# Fitting a minibinder to a Hyphomicrobiales oxidoreductase

The starting design is an 81-residue minibinder that lays its fourth strand along the target, an SDR family NAD(P)-dependent oxidoreductase from Hyphomicrobiales.

Target: MRLSGKTAIITGGGSGIGRASAVRFAAEGAFVALVDRDGDGARETLSMLRERGGDGSVRVGDVGDPTFAATTVAQVTATRGRLDVLMTAAGFSCGGTVVTTSPEDWDAVLRANVGGTWLWARAAVPIMQRQK

Starting design: DDDKFKIRISLYVEKDDDDDRITIRFYAYFRFGNILILDVLELIIYKDPDENYFIVIFAFSIIINDDDDFFFSFEELEELI

Backbone model:
């Protein structure tokens, strides 16, 4: 088990690549903190990984909110004593065409889909660097 | 203890004729010290039968503190995404 004793945070863990990665990381022995706007999806992923002998938690919130990202990283680190893996896999599409997508919708998509990666990294990387 | 600095960049392009869809993925893998990073930018371009065009962008990232030699290869990280 490559990740035994390790702690992972996965945004977008309620579906898709995030869900699949959460199950895989837990199978490798990691504790997986699932973070998603969709609480039901995240709890389903938690059930899936627990059925396979894994462990994790769920935190529901806006992954694009800087305060939520910072407090989530801090809480997981404080509770688990370490943070070893960050995966950012949250995102959505607004459903519009190139023509019908408003600038506001485009900005919201970029903030969630691209900005969310940077936002969580800036919270997590300093913690990982201090942990040696 | 020295800086283990490695960079790998890959481009993946897939065309799906059934859906008039092009998927472009840019992968950037790099390591400095104990921190491994895989960043992926995904661009999906497609049209529907009515000639409406769509552009979708996603970004995915995996950042690992690899202080216990649980070595992920680029191929292993790529398989997760």
């Amino acid at each position: 088990m490559r990740l035994s004793g390790k702690t992972a945070i996965i945004t977008g863990g309620g579906s898709g690549i995030g869900r699949a990665s959460a199950v895989r990381f837990a199978a490798e022995g990691a504790f997986v903190a699932l973070v998603d706007r969709d609480g039901d999806g995240a709890r389903e992923t938690l059930s899936m990984l627990r059925e396979r002998g894994g462990d994790g938690s769920v935190r529901v919130g806006d992954v694009g909110d800087p305060t939520f990202a910072a407090t989530t990283v801090a809480q997981v680190t404080a509770t688990r004593g370490r943070l070893d893996v960050l995966m950012t896999a949250a995102g959505f599409s607004c459903g519009g065409t190139v023509v019908t997508t408003s600038p506001e919708d485009w900005d919201a998509v970029l903030r969630a889909n691209v900005g969310g990666t940077w936002l969580w990294a800036r919270a997590a990387v300093p913690i990982m660097q201090r942990q040696k | 203890d020295d800086d283990k600095f490695k960079i790998r960049i890959s481009l993946y392009v897939e065309k799906d004729d059934d859906d008039d869809r092009i998927t472009i993925r840019f992968y950037a893998y790099f390591r400095f010290g104990n921190i491994l990073i895989l960043d992926v930018l995904e661009l999906i371009i497609y049209k529907d039968p009515d000639e409406n065009y769509f552009i979708v962008i996603f970004a995915f990232s995996i950042i690992i503190n690899d202080d216990d030699d649980f070595f992920f290869s680029f191929e292993e990280l790529e398989e997760l995404i």

The strand runs from binder Asn52 to Asn65, forming backbone hydrogen bonds with target Val98, Asn113, Thr88, Leu86 and Asp84. Its mostly nonpolar side chains rest against neighbouring strands, helices and loops. Beyond it, a binder loop and helix reach target Arg2, Leu3, Lys6, Arg24 and Phe25.

All structures and effects on binding here are computed, not measured. Each mutant is compared with the template, the best design up to that point.

## The long strand and the loop beyond

What does A59I do in the middle of the binder's long strand?

Prediction: it weakens binding. Ala59 forms a backbone hydrogen bond with target Asn113 and touches Val114. Isoleucine touches both but lacks the bond, and binder Ile57 and Phe58 also lose contacts. The branched side chain probably holds the strand away from the target helix.

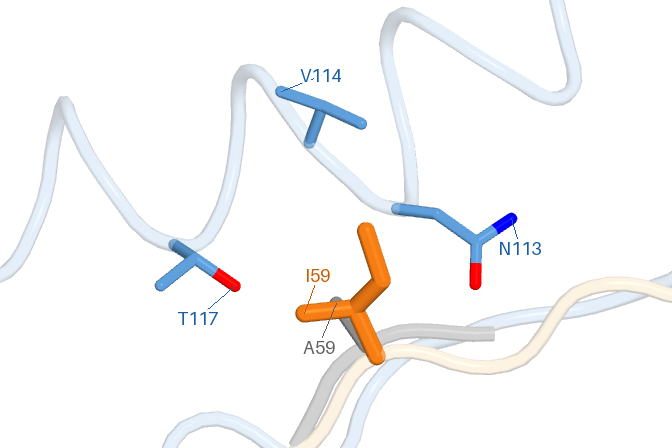
Binder edit A59I beside target Asn113, Val114 and Thr117, with the old side chain gray, the new one orange and target residues blue. The close-ups each come from a single predicted structure, whose polar contacts are dashed; some don't hold up in repeat predictions, and the text doesn't count them.

How does N65K fare at the end of that strand?

Prediction: a gain. Lysine keeps asparagine's backbone pairing with target Asp84 and its contact with Met128, while the side-chain hydrogen bond moves from the backbone of Met128 to that of Gln131. Its longer reach may suit this loop, and its charge may complement Asp84. This mutant becomes the template.

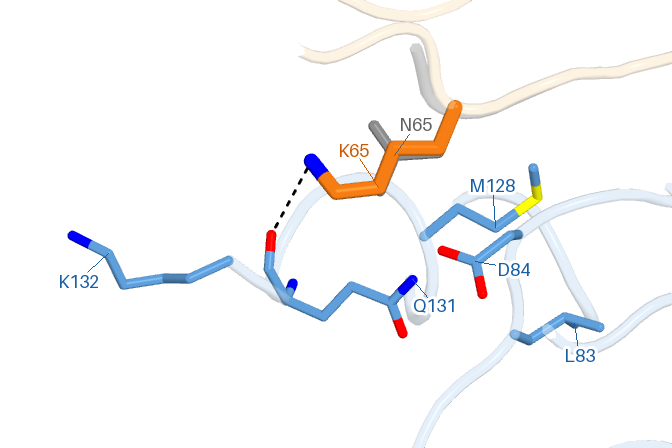
N65K with target Asp84, Met128 and Gln131.

What happens with I62K, on the same strand?

Prediction: a large loss. Ile62 rests against target Met87, whereas the lysine mutant has no reliable pose from which to read contacts. A plausible cause is the cost of burying a charge against a nonpolar surface.

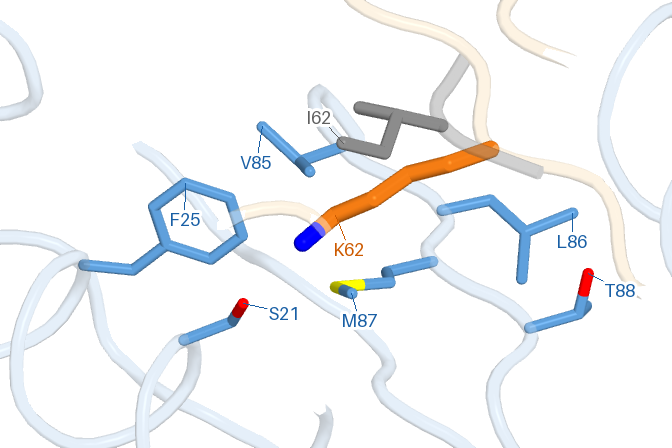
I62K laid onto the earlier design's pose, near target Phe25, Val85 and Met87.

And D67R, in the loop after the strand?

Prediction: binding weakens. Asp67 forms a salt bridge with target Lys6, although it also lies near the like-charged Asp84. Arginine finds no lasting partner, and binder Phe72 loses target Leu3. The salt bridge appears to be worth more than relief from that repulsion.

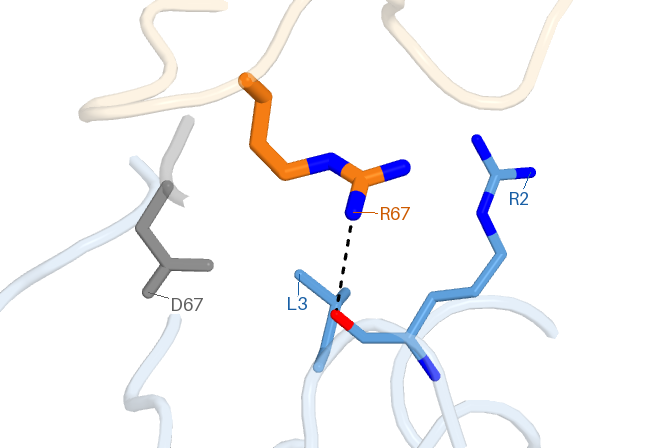
D67R with target Arg2 and Leu3, the old binder laid onto the new pose.

## Beside the target's Thr97 and Val98

How does N52Q, at the start of the long strand, compare?

Prediction: a loss. Glutamine carries the same amide as asparagine, one carbon farther out, and both touch target Thr97. The distant binder Ile81 loses target Ile17, but the local contacts do not explain the result.

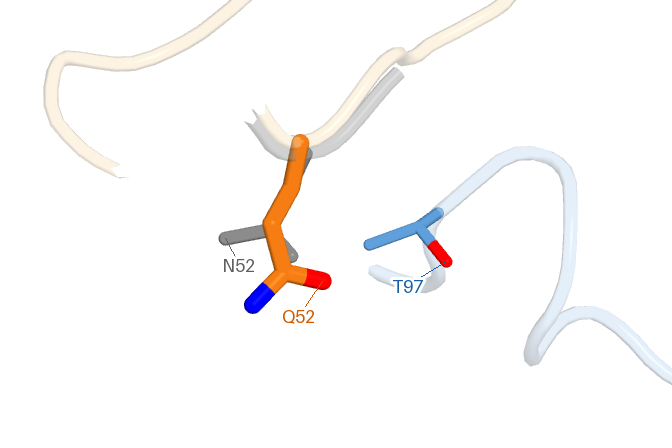
N52Q beside target Thr97.

What follows from Y53E, one position along?

Prediction: binding weakens sharply. Tyr53 pairs its backbone with target Val98; glutamate loses that bond and only grazes Thr97. Binder Ile57 also loses its hydrogen bond to Asn113, and Phe58 leaves Gly91 and Phe92. Replacing the ring with a charge seems to unsettle this whole stretch.

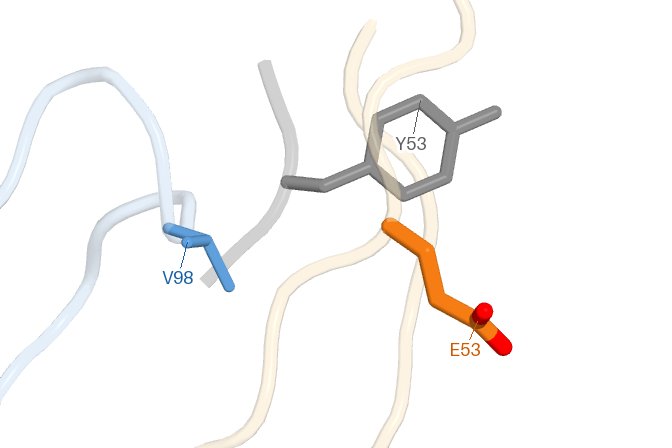
Y53E beside target Val98.

What about a ring at position 52, with N52F?

Prediction: a large loss. Phenylalanine still touches target Thr97, but binder Phe58 comes away from Gly91, Phe92 and Asn113, and new contacts at Met87 and Arg2 do not compensate. Together with the glutamine mutant, this suggests that position 52 prefers a compact side chain.

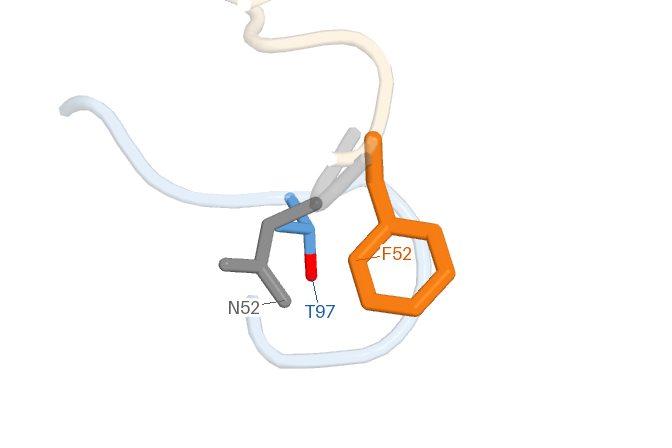
N52F beside target Thr97.

## Along the target's helices and strand

Does I35P, in the binder's third strand, make a difference?

Prediction: binding stays about the same. Ile35 touches target Met128 and Gln129. Proline keeps both and adds Val125, while binder Asn34 gains hydrogen bonds with Met128 and Gln129. Proline often disrupts strands, so the added contacts may offset some strain. The template keeps isoleucine.

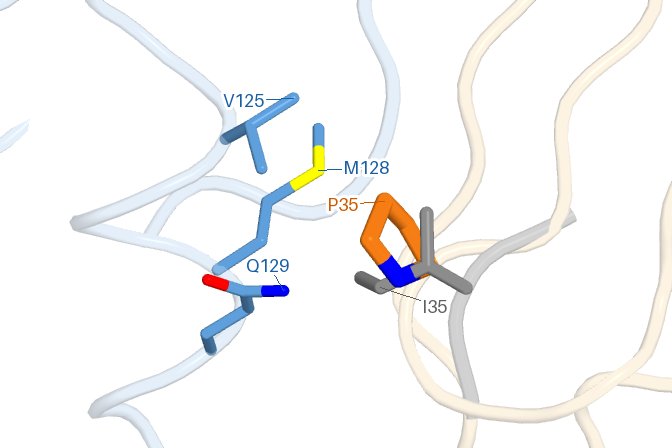
I35P with target Val125, Met128 and Gln129.

Back on the long strand, what does S61Q bring?

Prediction: little change. Like serine, glutamine pairs its backbone with target Thr88 and touches Thr117, though a further hydrogen bond to Thr88 disappears. The flexible side chain can apparently be accommodated, and serine stays.

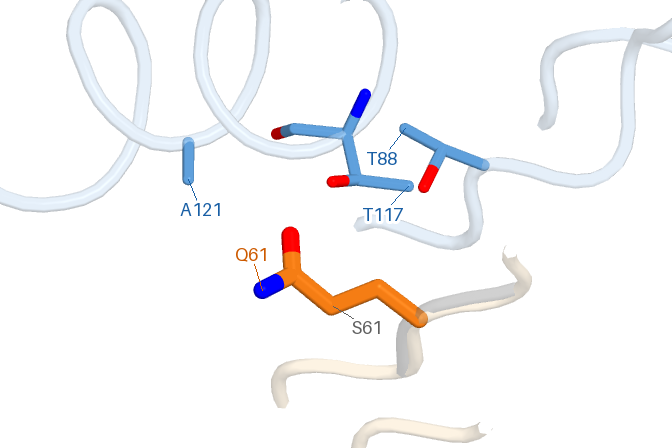
S61Q with target Thr88, Thr117 and Ala121.

What is the effect of I81R at the binder's C-terminus?

Prediction: it weakens binding. Ile81 makes a nonpolar contact with target Ile17, which arginine merely brushes. Binder Ile57 gains Leu110 and Phe72 gains Phe25, but this does not seem to make up for the poorer match at Ile17.

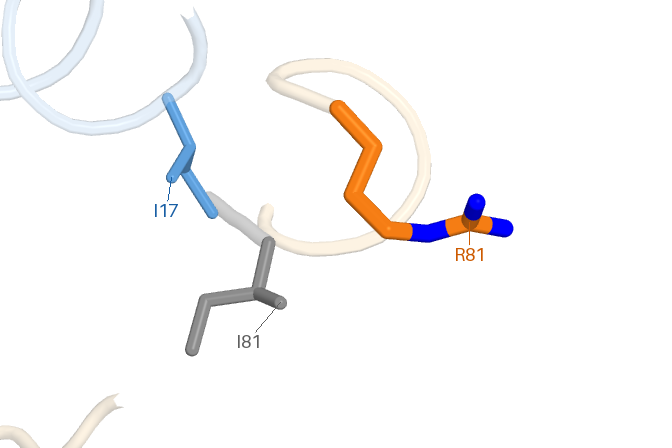
I81R beside target Ile17, the old binder laid onto the new pose.

How does I63M, within the long strand, turn out?

Prediction: it strengthens binding. Methionine keeps isoleucine's backbone pairing with target Leu86 and its contacts with Leu86 and Ala121, but gives up Val125 and Met128. Binder Phe32 now reaches Val125 and Gln129, Ile35 reaches Val125, and Asp67 no longer crowds Asp84. The unbranched chain may let its neighbours settle against the target helix. The template now carries both N65K and I63M.

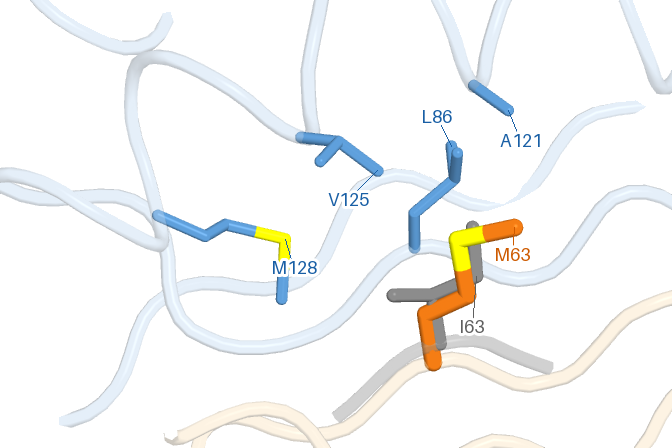
I63M with target Leu86, Ala121, Val125 and Met128.

What does S61T do to this template?

Prediction: a loss. Threonine preserves serine's hydrogen bonds with target Thr88 and adds contact with Thr117. However, binder Ala59 loses the template's hydrogen bond to Thr117, and Phe32 leaves Val125 and Gln129 as Met63 touches Val125. Since glutamine is tolerated in the earlier template, branching near the backbone is a likelier problem than size.

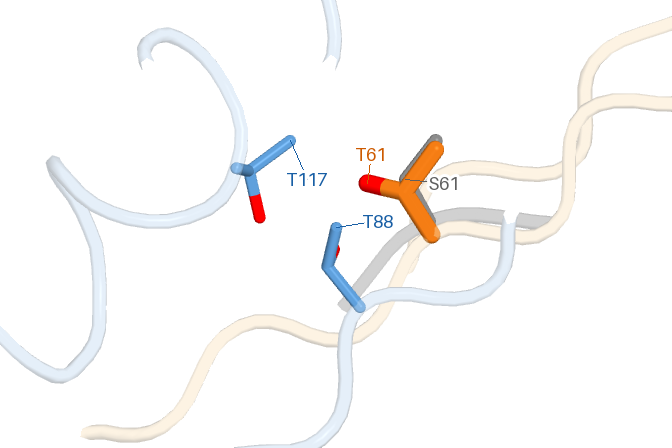
S61T with target Thr88 and Thr117.

How does A59I behave with Met63 and Lys65 in place?

Prediction: binding weakens greatly. Ala59 hydrogen-bonds through its backbone to target Asn113 and Thr117 and touches Val114; isoleucine retains only a contact with Asn113. Binder Phe32 loses Val125 and Gln129, and Ile35 loses Met128, outweighing, it seems, new contacts by Ile57 and Ile62. Both backgrounds point to a tight space at position 59.

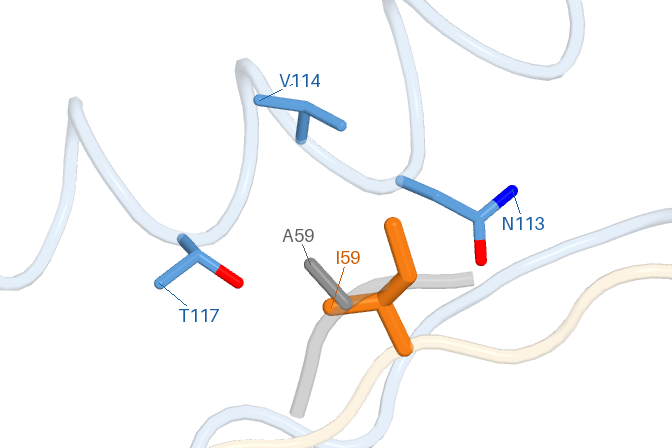
A59I with target Asn113, Val114 and Thr117.

And next door, what comes of F58Y?

Prediction: a loss. Tyrosine keeps phenylalanine's contacts with target Gly91 and Asn113 and adds Phe92, so the contacts offer no explanation. One possibility is that the hydroxyl gives up water without finding a hydrogen-bond partner.

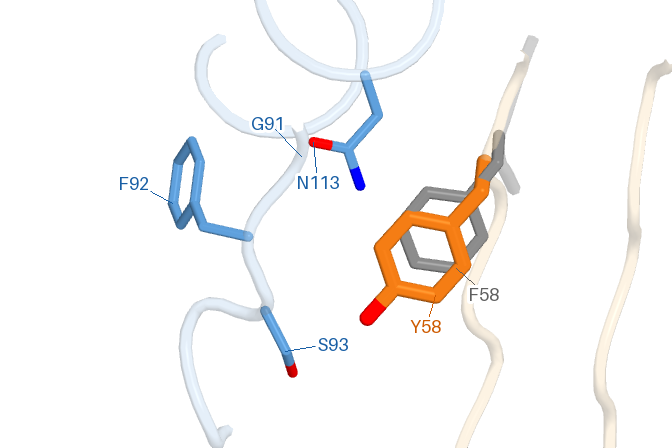
F58Y with target Gly91, Phe92, Ser93 and Asn113.

## The binder's helix and the edges of the interface

What does F72L do in the loop before the binder's helix?

Prediction: it weakens binding. Phe72 spans target Arg2 and Leu3, while leucine reaches only Arg2. Binder Leu80 gains a hydrogen bond to Ser21, and Ala59 loses its bond to Thr117. The broad ring probably covers this patch better.

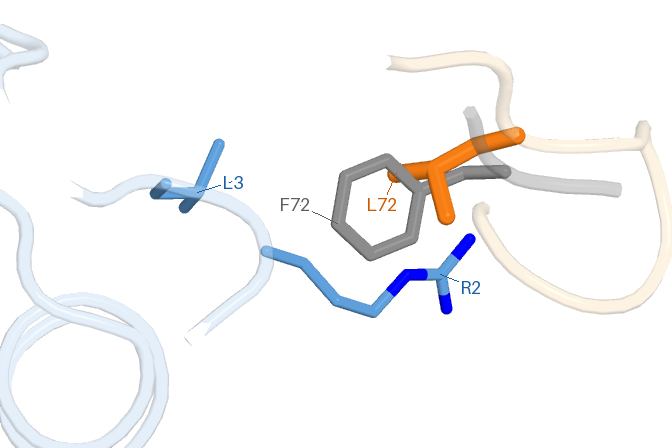
F72L with target Arg2 and Leu3.

Does E79K, a charge reversal in the binder's helix, matter?

Prediction: essentially no change. Neither glutamate nor lysine keeps up any contact with the target, which likely explains why the sign of the charge matters so little. Glutamate stays.

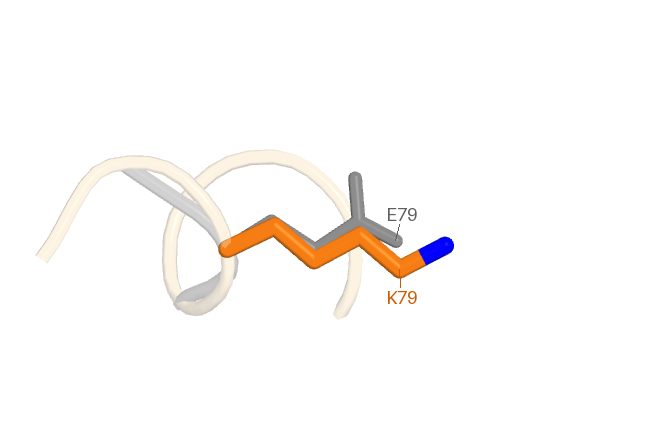
E79K, with no target residue close enough to be drawn.

How does the adjacent edit L80W fare?

Prediction: a loss. Leu80 lies against target Arg24 and Phe25. Tryptophan keeps both and extends to Leu3 and Glu28, yet binder Ala59 loses its hydrogen bond to Thr117. The bulky ring may shift the binder's seating, so touching more of the target need not help.

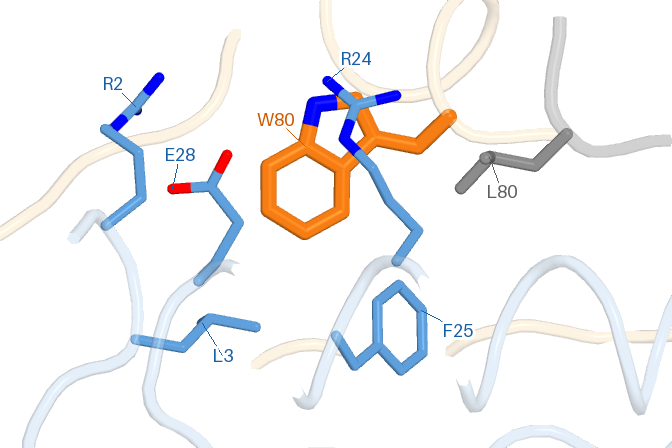
L80W with target Leu3, Arg24, Phe25 and Glu28, the old binder laid onto the new pose.

What about N34K, in the loop before the binder's third strand?

Prediction: binding weakens. Asn34 lightly touches target Met128, Gln129 and Gln131, and lysine holds none of them. Binder Phe32 and Ile35 lose Val125 and Ala59 loses its bond to Thr117, while Met63 gains Val125 and Met128 and Ile57 gains Leu110. The edit may disturb how the neighbouring strands meet the target helix.

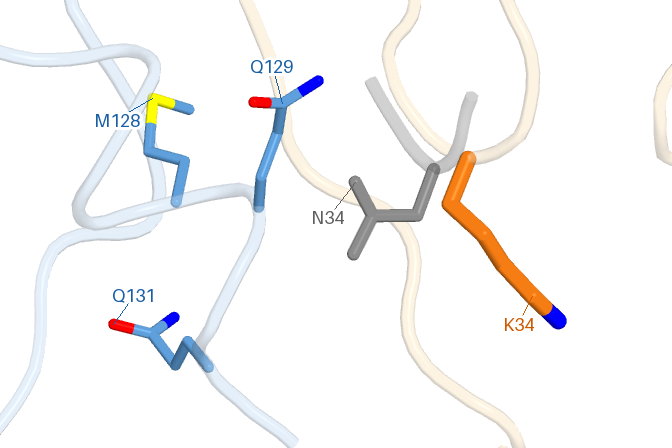
N34K near target Met128, Gln129 and Gln131.

What does Y53W do near the start of the long strand?

Prediction: a loss, though milder than with glutamate in the earlier template. Tryptophan keeps tyrosine's backbone bond and side-chain contact with target Val98. Binder Ile57 gains Leu110, and Ala59 loses its bond to Thr117. That bond disappears after several unrelated edits, so it says little about why this ring fares worse.

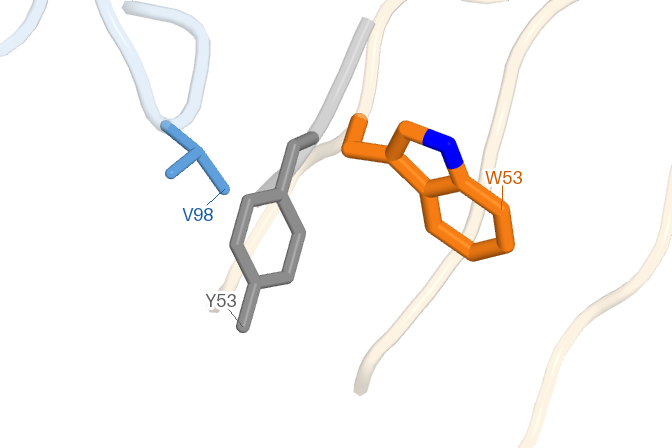
Y53W beside target Val98.

## The whole interface

The best design carries N65K and I63M. It has a confidently modelled interface and shows a large predicted gain over the start.

Final design: DDDKFKIRISLYVEKDDDDDRITIRFYAYFRFGNILILDVLELIIYKDPDENYFIVIFAFSIMIKDDDDFFFSFEELEELI

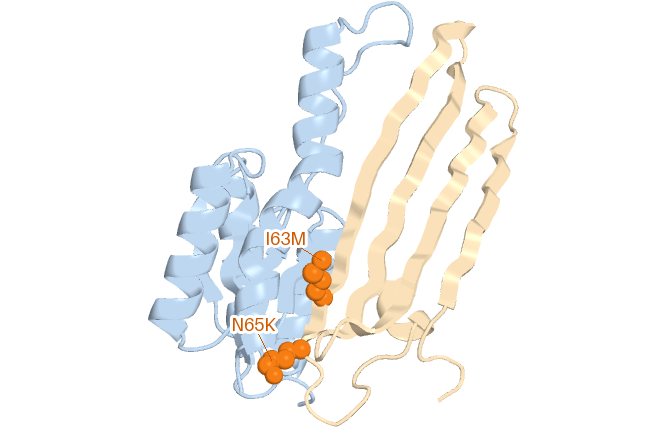
The final complex, with the target pale blue, the binder pale orange and the side chains that differ from the start as orange spheres.

The predictions favor a long binder strand whose backbone bonds to target Val98, Asn113, Thr88, Leu86 and Asp84. Along it, they favor compact Asn52, tyrosine at 53, phenylalanine at 58, small Ala59 against the target helix, serine or glutamine at 61, and nonpolar Ile62 against target Met87. Flexible Met63 appears to leave room for binder Phe32 and Ile35 at target Val125, with Asn34 best left alone, and Lys65 reaches the backbone of target Gln131.

Beyond the strand, they favor an acid at binder position 67 for target Lys6, a ring at 72 for Arg2 and Leu3, leucine at 80 for Arg24 and Phe25, and a nonpolar residue at 81 for Ile17. They disfavor charged side chains at 53, 62 and 81, positive charge at 34 and 67, branching near the backbone at 59 and 61, and extra bulk at 52, 53, 58 and 80, even where it adds contact.